Researcher: The target is 8-oxo-dGTP diphosphatase from Bacillaceae, with this sequence: MQRVTNAIYINQNHVLMIKKPRRNWYSAPGGKMEFGESITQAVIREFQEETGFTLKNPKLSSVFTFVMDQEEEWMLFTYFSEEADGKLLSETPEGKLEWIPINQVLNLPMAKGDKEIIKHAINQPQSVLSGTFYYSKEFELQRQRLDEWLTKEDRV

The starting binder is a nanobody: EVQLVESGGGVVQPGGSLRLSCAASGSDYIILATAWYRQAPGKQRELVALITSSGSTKSADSVKGRFTISRVNAKDTVYLQMNSLRPEDTALYYCYMVEPDHASVDQYWGQGTLVTVSS

In silico complex, binder last:
Amino acid sequence: MQRVTNAIYINQNHVLMIKKPRRNWYSAPGGKMEFGESITQAVIREFQEETGFTLKNPKLSSVFTFVMDQEEEWMLFTYFSEEADGKLLSETPEGKLEWIPINQVLNLPMAKGDKEIIKHAINQPQSVLSGTFYYSKEFELQRQRLDEWLTKEDRV
Amino acid sequence: EVQLVESGGGVVQPGGSLRLSCAASGSDYIILATAWYRQAPGKQRELVALITSSGSTKSADSVKGRFTISRVNAKDTVYLQMNSLRPEDTALYYCYMVEPDHASVDQYWGQGTLVTVSS
Repeated sequence: MQRVTNAIYINQNHVLMIKKPRRNWYSAPGGKMEFGESITQAVIREFQEETGFTLKNPKLSSVFTFVMDQEEEWMLFTYFSEEADGKLLSETPEGKLEWIPINQVLNLPMAKGDKEIIKHAINQPQSVLSGTFYYSKEFELQRQRLDEWLTKEDRV
Repeated sequence: EVQLVESGGGVVQPGGSLRLSCAASGSDYIILATAWYRQAPGKQRELVALITSSGSTKSADSVKGRFTISRVNAKDTVYLQMNSLRPEDTALYYCYMVEPDHASVDQYWGQGTLVTVSS
């Protein structure tokens, strides 16, 4: 099972997004976890590679499993951060880096699952959201299951 | 960026064989599925055969027993072995690949390789 990480980075009420050129869809910067990495190591490395920023104090925001046609799976671990060091790259092989106002980000063209993930990261950064998204072979969302996750206050 | 390079198309007599190949480069992900589609003039593009990362395969009823999709280990090169070719198999054959993209997938198409079955 392959594991993917990304991060929702907010600075001055703007979210850093990648606009993919082939269909003008947006996604948060991230990528595949490498052998032997922790999910935290992976998100920091991938975010730096794609944006030039090194995230500081990233917090786990969500954990999702994705299932396609009942045969293929991957996982996505999404982090949230408001702090980073470094210099923004002018472009990336993945697409164009854009700062999107927080109040506009959910209106962008992106996967429904990514909208749920971003919405949670922005609105409830103190808790971890988890669940499963089920896709058809035509890449249509068929079903989703959202779980509750213990918050800091709920732990003993 | 994923790049798909198809090869192996050509002209062949009815009953003949061809092997198409699709070589992928530029992906950092495990490819979820690779497939061959075809499109004959004036027709819709149709699935011919598909192979998943786990090795499961599917093929269209019109080609079962004649076409076999396979993958070479370590490389993301996928083959379509086409046997007992018929004139109705004449089409532009496209390689197609799917990889994870955050909470969705990304799809890639090759430029196509022409197969013509005629005497």

Modeller: Every structure and outcome here comes from computed prediction rather than measurement.

Researcher: Is A103V with S104D, both in the binder's CDR3 loop, an upgrade?

Modeller: No, a large predicted downgrade. A103 fits against target F66, G113 and D114, and its backbone hydrogen-bonds to D114 and Y135, while binder S104 only grazes the target. The edited design has no reliable placement. Valine may crowd alanine's niche, but the new charge could also be responsible.

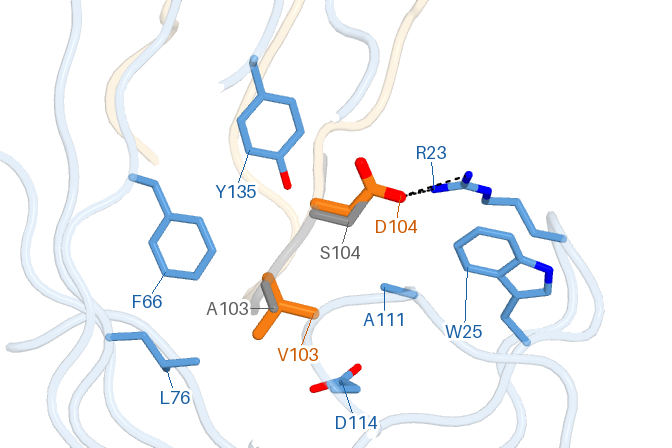
A103V and S104D near target F66, D114 and Y135, with old side chains gray, new ones orange and target residues blue. Throughout, dashed lines are the polar contacts of just the one model drawn; the discussion ignores those that don't recur across predictions.

Researcher: Any binding benefit from L32Y in CDR1 with D101S in CDR3?

Modeller: None. The pair is a severe predicted liability. L32 rests on target M68, E72 and W74, and binder D101 forms a salt bridge with target K20. Tyrosine needs more room and serine gives up the charge, either of which might explain why no convincing complex emerges.

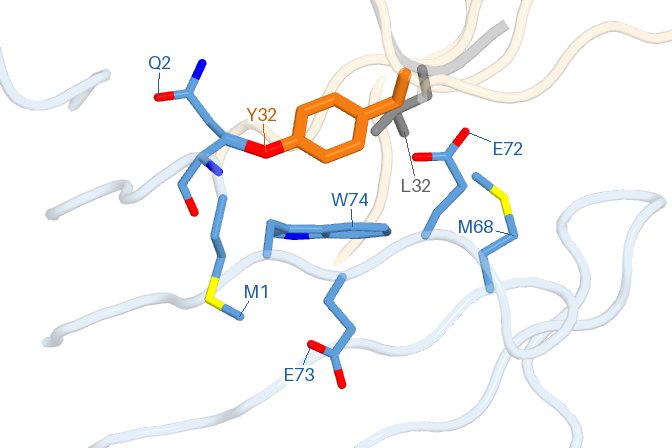
L32Y beside target M68, E72 and W74.

Researcher: If Y29H in CDR1 and S104E were made, would binding suffer?

Modeller: Yes, predicted binding would suffer badly. Y29 lies against target Q2, V4 and K32. Histidine offers a smaller, more polar ring, while glutamate adds length and charge where serine only brushes target R23, W25, W74 and A111. The new arrangement is too uncertain to separate their effects.

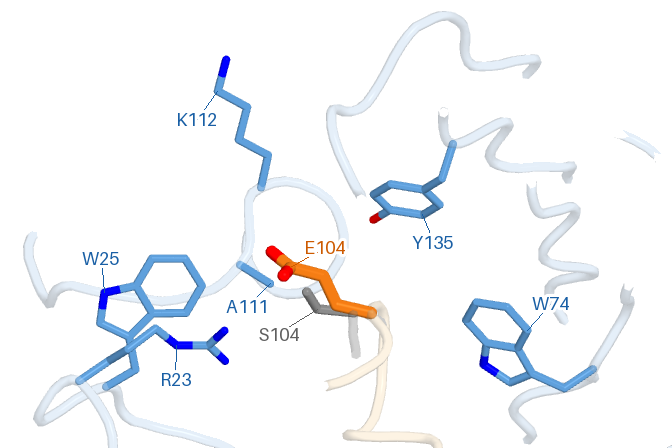
S104E among target R23, W25, W74 and A111.

Researcher: Is Y29M, together with S53T in CDR2, an upgrade?

Modeller: No, a steep downgrade in the prediction. Threonine keeps serine's hydrogen bond to target E72, but methionine holds none of tyrosine's contacts steadily. Binder I30 also loses its backbone hydrogen bond to target Q2, though it gains contact with K32. That points toward the missing ring, without isolating it.

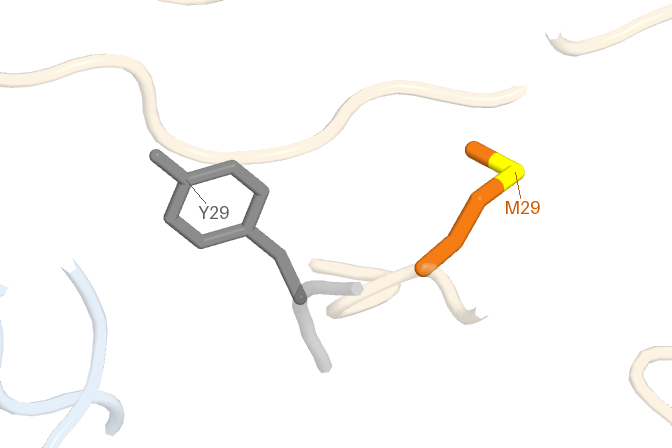
Y29M, with the old binder laid onto the new pose and no target residue close enough to draw.

Researcher: Any binding benefit from A103Y and Y108E in CDR3?

Modeller: None. They are a major predicted liability, leaving the binder's placement unresolved. A bulky ring probably cannot fit where alanine meets target F66, G113 and D114. Glutamate could in principle pair with target R22, but it removes the ring that leans on that arginine.

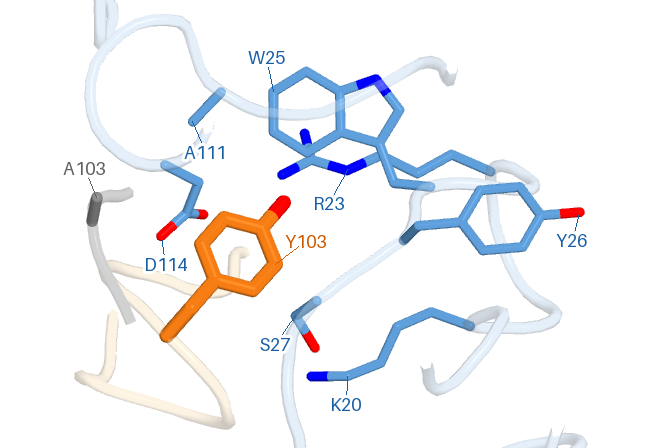
A103Y laid onto the earlier design's pose, near target W25, A111 and D114.

Researcher: If L32Y were combined with S53H, would binding suffer?

Modeller: Yes, it is expected to suffer greatly. Both original residues meet target E72, leucine by packing and serine through a hydrogen bond. Putting rings at both positions may overfill that patch, although there is no dependable structure to confirm it.

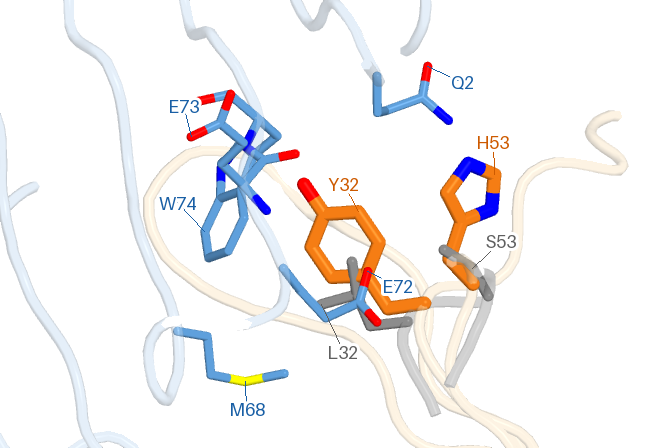
L32Y and S53H around target M68, E72 and W74.

Researcher: Is Y29F with A33G, both in CDR1, an upgrade?

Modeller: No, a predicted downgrade. Phenylalanine stays against target V4 and K32 but loses Q2. Glycine just skims target E72, where alanine has no stable contact. Binder S53 gains a backbone hydrogen bond to E72, while binder Y96 loses its packing with target F139. The missing hydroxyl or a more flexible loop could be the cost.

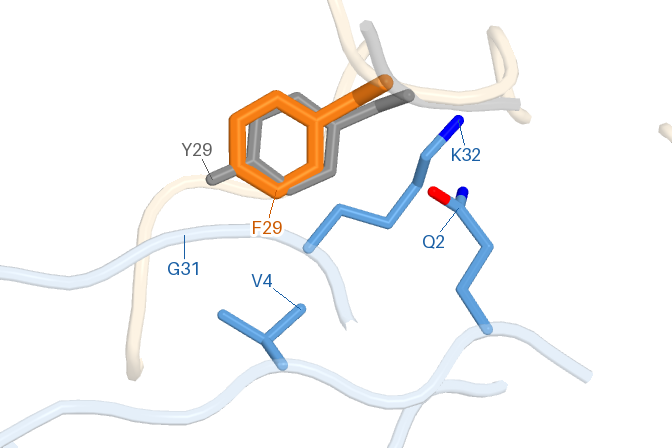
Y29F beside target Q2, V4, G31 and K32.

Researcher: Any binding benefit from S53N with P100V in CDR3?

Modeller: None. Modelled binding is much worse. Asparagine drops serine's hydrogen bond to target E72, though binder S54 picks one up. Valine keeps proline's contact with target W74 but loses Q2. Binder Y29, I30 and H102 also lose interactions with target K32, Q2 and N6, respectively. Proline's rigidity may help hold these loops in position.

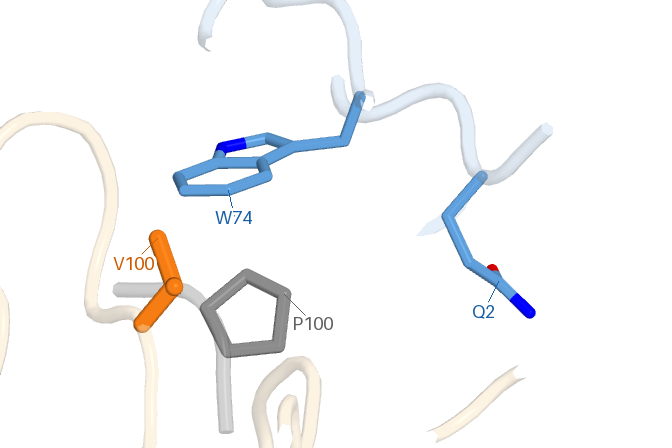
P100V next to target Q2 and W74.

Researcher: If D101E and A103P were made, would binding suffer?

Modeller: Yes, severely, according to the prediction, which finds no trustworthy fit. Glutamate keeps the charge that pairs with target K20 but extends its reach. Proline removes the backbone NH and restricts the loop, plausibly disturbing alanine's hydrogen bonding to target D114 and Y135.

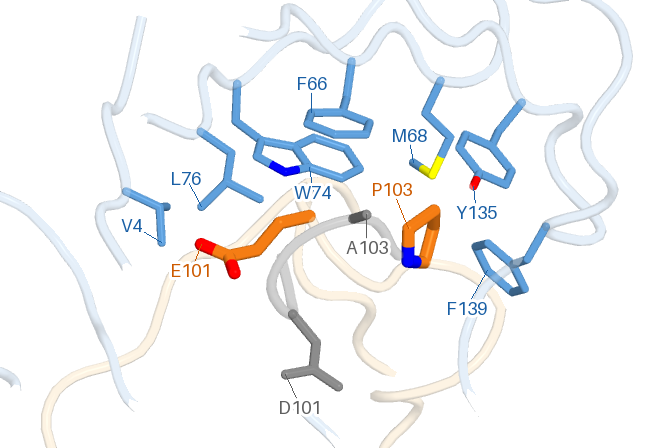
A103P and D101E laid onto the earlier design's pose, with target F66, W74 and Y135.

Researcher: Is Y29F with A103G an upgrade?

Modeller: No, a large computed downgrade, with no clear binding position. Glycine removes the methyl group nestled by target F66, G113 and D114. Designs with valine, tyrosine, proline or glycine here all fare poorly, suggesting a niche sized for alanine, although each carries another edit.

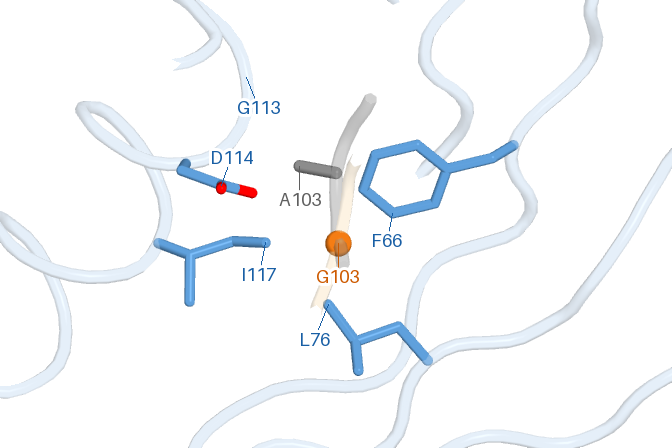
A103G near target F66, G113 and D114.

Researcher: Any binding benefit from S53R with H102L in CDR3?

Modeller: None. They are a serious predicted liability. H102 hydrogen-bonds to target N6, S27 and the backbone of A28, which leucine's side chain cannot do. Arginine might complement target E72 in charge, but it is far longer than the serine bonded there. The new contacts cannot be read reliably.

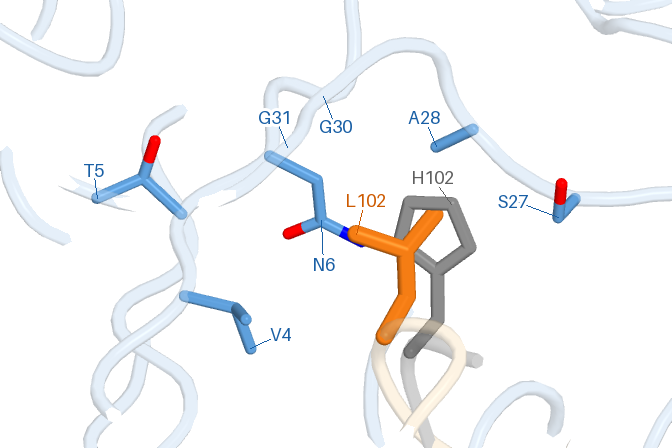
H102L among target N6, S27, A28 and G30.

Researcher: If D28K and I30D were made in CDR1, would binding suffer?

Modeller: No, predicted binding would actually improve, and this becomes the current lead. D28 only grazes target K32, whereas lysine forms salt bridges with target E46, E50 and E94 and hydrogen-bonds to the backbone of G30. Binder D30 keeps isoleucine's interactions with target Q2 and adds a salt bridge to K32. Both edits appear to match local charges, though binder Y96 loses its packing with target F139.

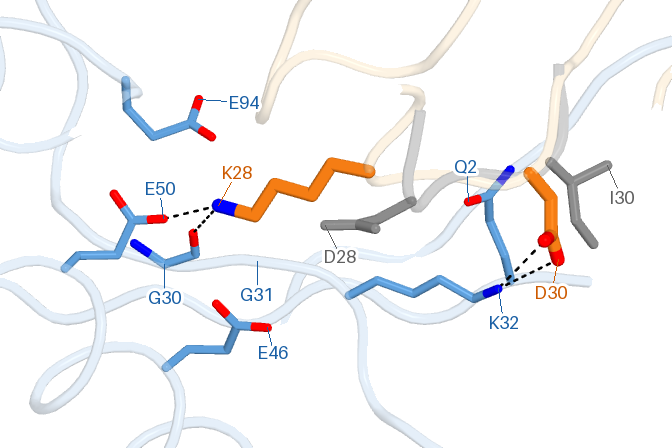
D28K and I30D with target K32, E46, E50 and E94.

Researcher: On that lead, is Y29F with V105P in CDR3 an upgrade?

Modeller: No, a sharp predicted downgrade, without a credible complex. In the current lead, Y29 touches target V4, G31 and K32. Binder V105 sits against target M68, W74 and F139 and makes a backbone hydrogen bond to R23. Either edit could matter, but every design changing Y29 has fallen behind, which casts suspicion on Y29F.

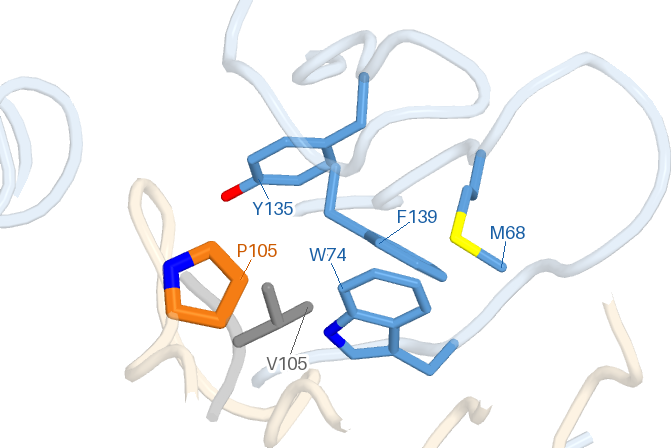
V105P near target M68, W74, Y135 and F139.

Researcher: Any binding benefit from V105P with Q107G, also in CDR3?

Modeller: No predicted benefit, no harm, so the current lead stays. Proline gives up the hydrogen bond to target R23 but adds Y135 to valine's packing partners. Glycine trades glutamine's contact with target F139 for a backbone hydrogen bond to R22. These exchanges may roughly cancel.

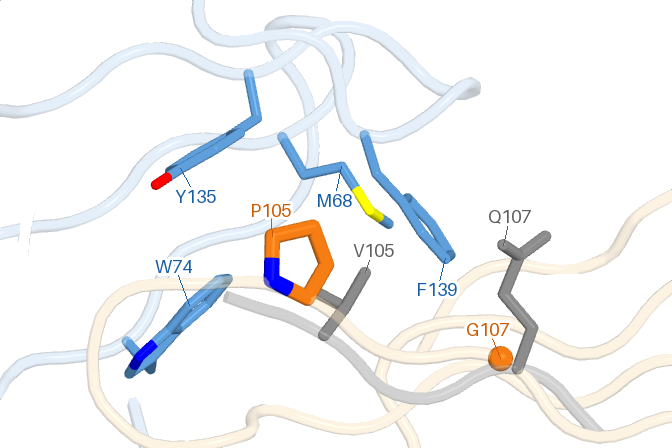
V105P and Q107G with target M68, W74, Y135 and F139.

Researcher: If A33I in CDR1 and S54R in CDR2 were made, would binding suffer?

Modeller: No, it is predicted to improve, and both edits join the current lead. Alanine hardly reaches target E72, while isoleucine settles against both M68 and E72, although binder V98 loses contact with M68. S54 has no consistent partner, and arginine only brushes target E71 and E73. Better packing seems the likelier reason, but positive charge near those acids may contribute.

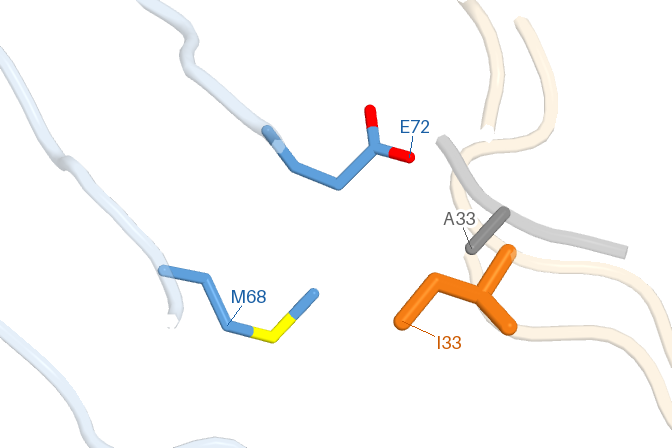
A33I beside target M68 and E72.

Researcher: Is Y96F with V105P, both in CDR3, an upgrade?

Modeller: Yes, a predicted upgrade, and it becomes the current lead. Phenylalanine lies against target F139, which tyrosine only skims. Valine's contacts, by now target W74 and F139, expand with proline to include M68 and Y135. Binder V98 regains target M68 and binder E1 hydrogen-bonds to the backbone of target R22, while binder H102 loses its bond to target A28. Fuller coverage of this hydrophobic patch may explain the gain, though proline's mixed results suggest its surroundings matter.

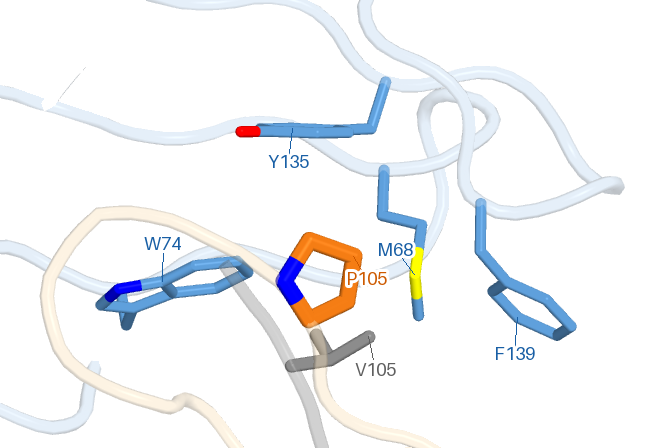
V105P among target M68, W74, Y135 and F139.

Researcher: Any binding benefit from H102L with the reversal P105V?

Modeller: None. The pair is a predicted liability. Leucine touches target V4, N6, G30 and L76 and keeps the backbone hydrogen bond to W74, but loses histidine's bond to N6. Valine lets go of target M68 and F139. The hydrogen bonds from binder E1 to target R22 and from binder A103 to target D114 also disappear. Leucine's packing apparently cannot offset the combined losses.

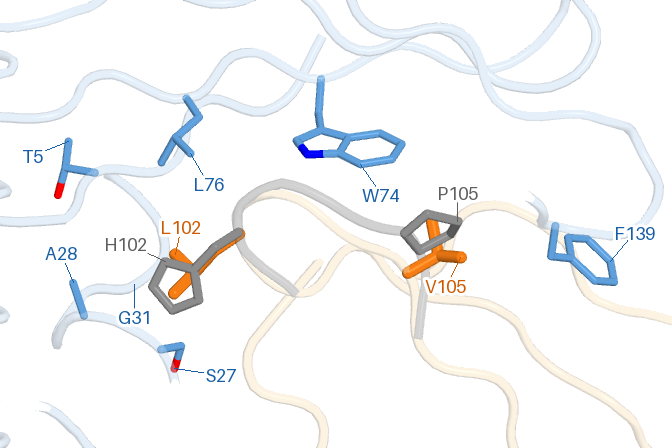
H102L and P105V with target S27, W74, L76 and F139.

Researcher: Which design is best overall?

Modeller: The one carrying D28K, I30D, A33I, S54R, Y96F and V105P. Its interface is confidently modelled, and its predicted binding is far better than the starting design's: EVQLVESGGGVVQPGGSLRLSCAASGSKYDILITAWYRQAPGKQRELVALITSRGSTKSADSVKGRFTISRVNAKDTVYLQMNSLRPEDTALYYCFMVEPDHASPDQYWGQGTLVTVSS

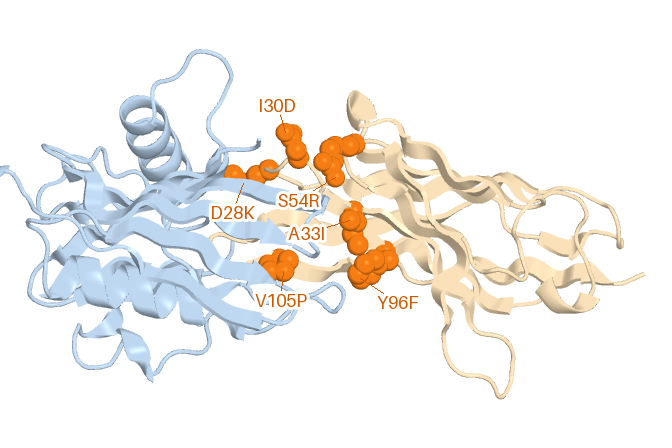
The whole final complex, with the target pale blue, the binder pale orange and side chains that differ from the start as orange spheres.

Researcher: What does this target want from a binder?

Modeller: The predictions favor matched charges: binder K28 among target E46, E50 and E94, binder D30 by target K32, binder D101 by target K20, and binder D106 by target R22 and R23. They also favor hydrophobic side chains, binder L32, I33, F96, V98 and P105, across the target's M68, W74, Y135 and F139 patch.

They favor keeping the binder's tyrosine at 29, a small hydroxyl side chain at 53 for target E72, proline at 100, histidine at 102 for target N6, and alanine at 103 with its backbone hydrogen bonds. They count against resizing binder position 103, placing acids at 104, adding bulk at 32 or 53, and making 102 nonpolar. Since the edits all come in pairs, each preference for a single position remains an inference.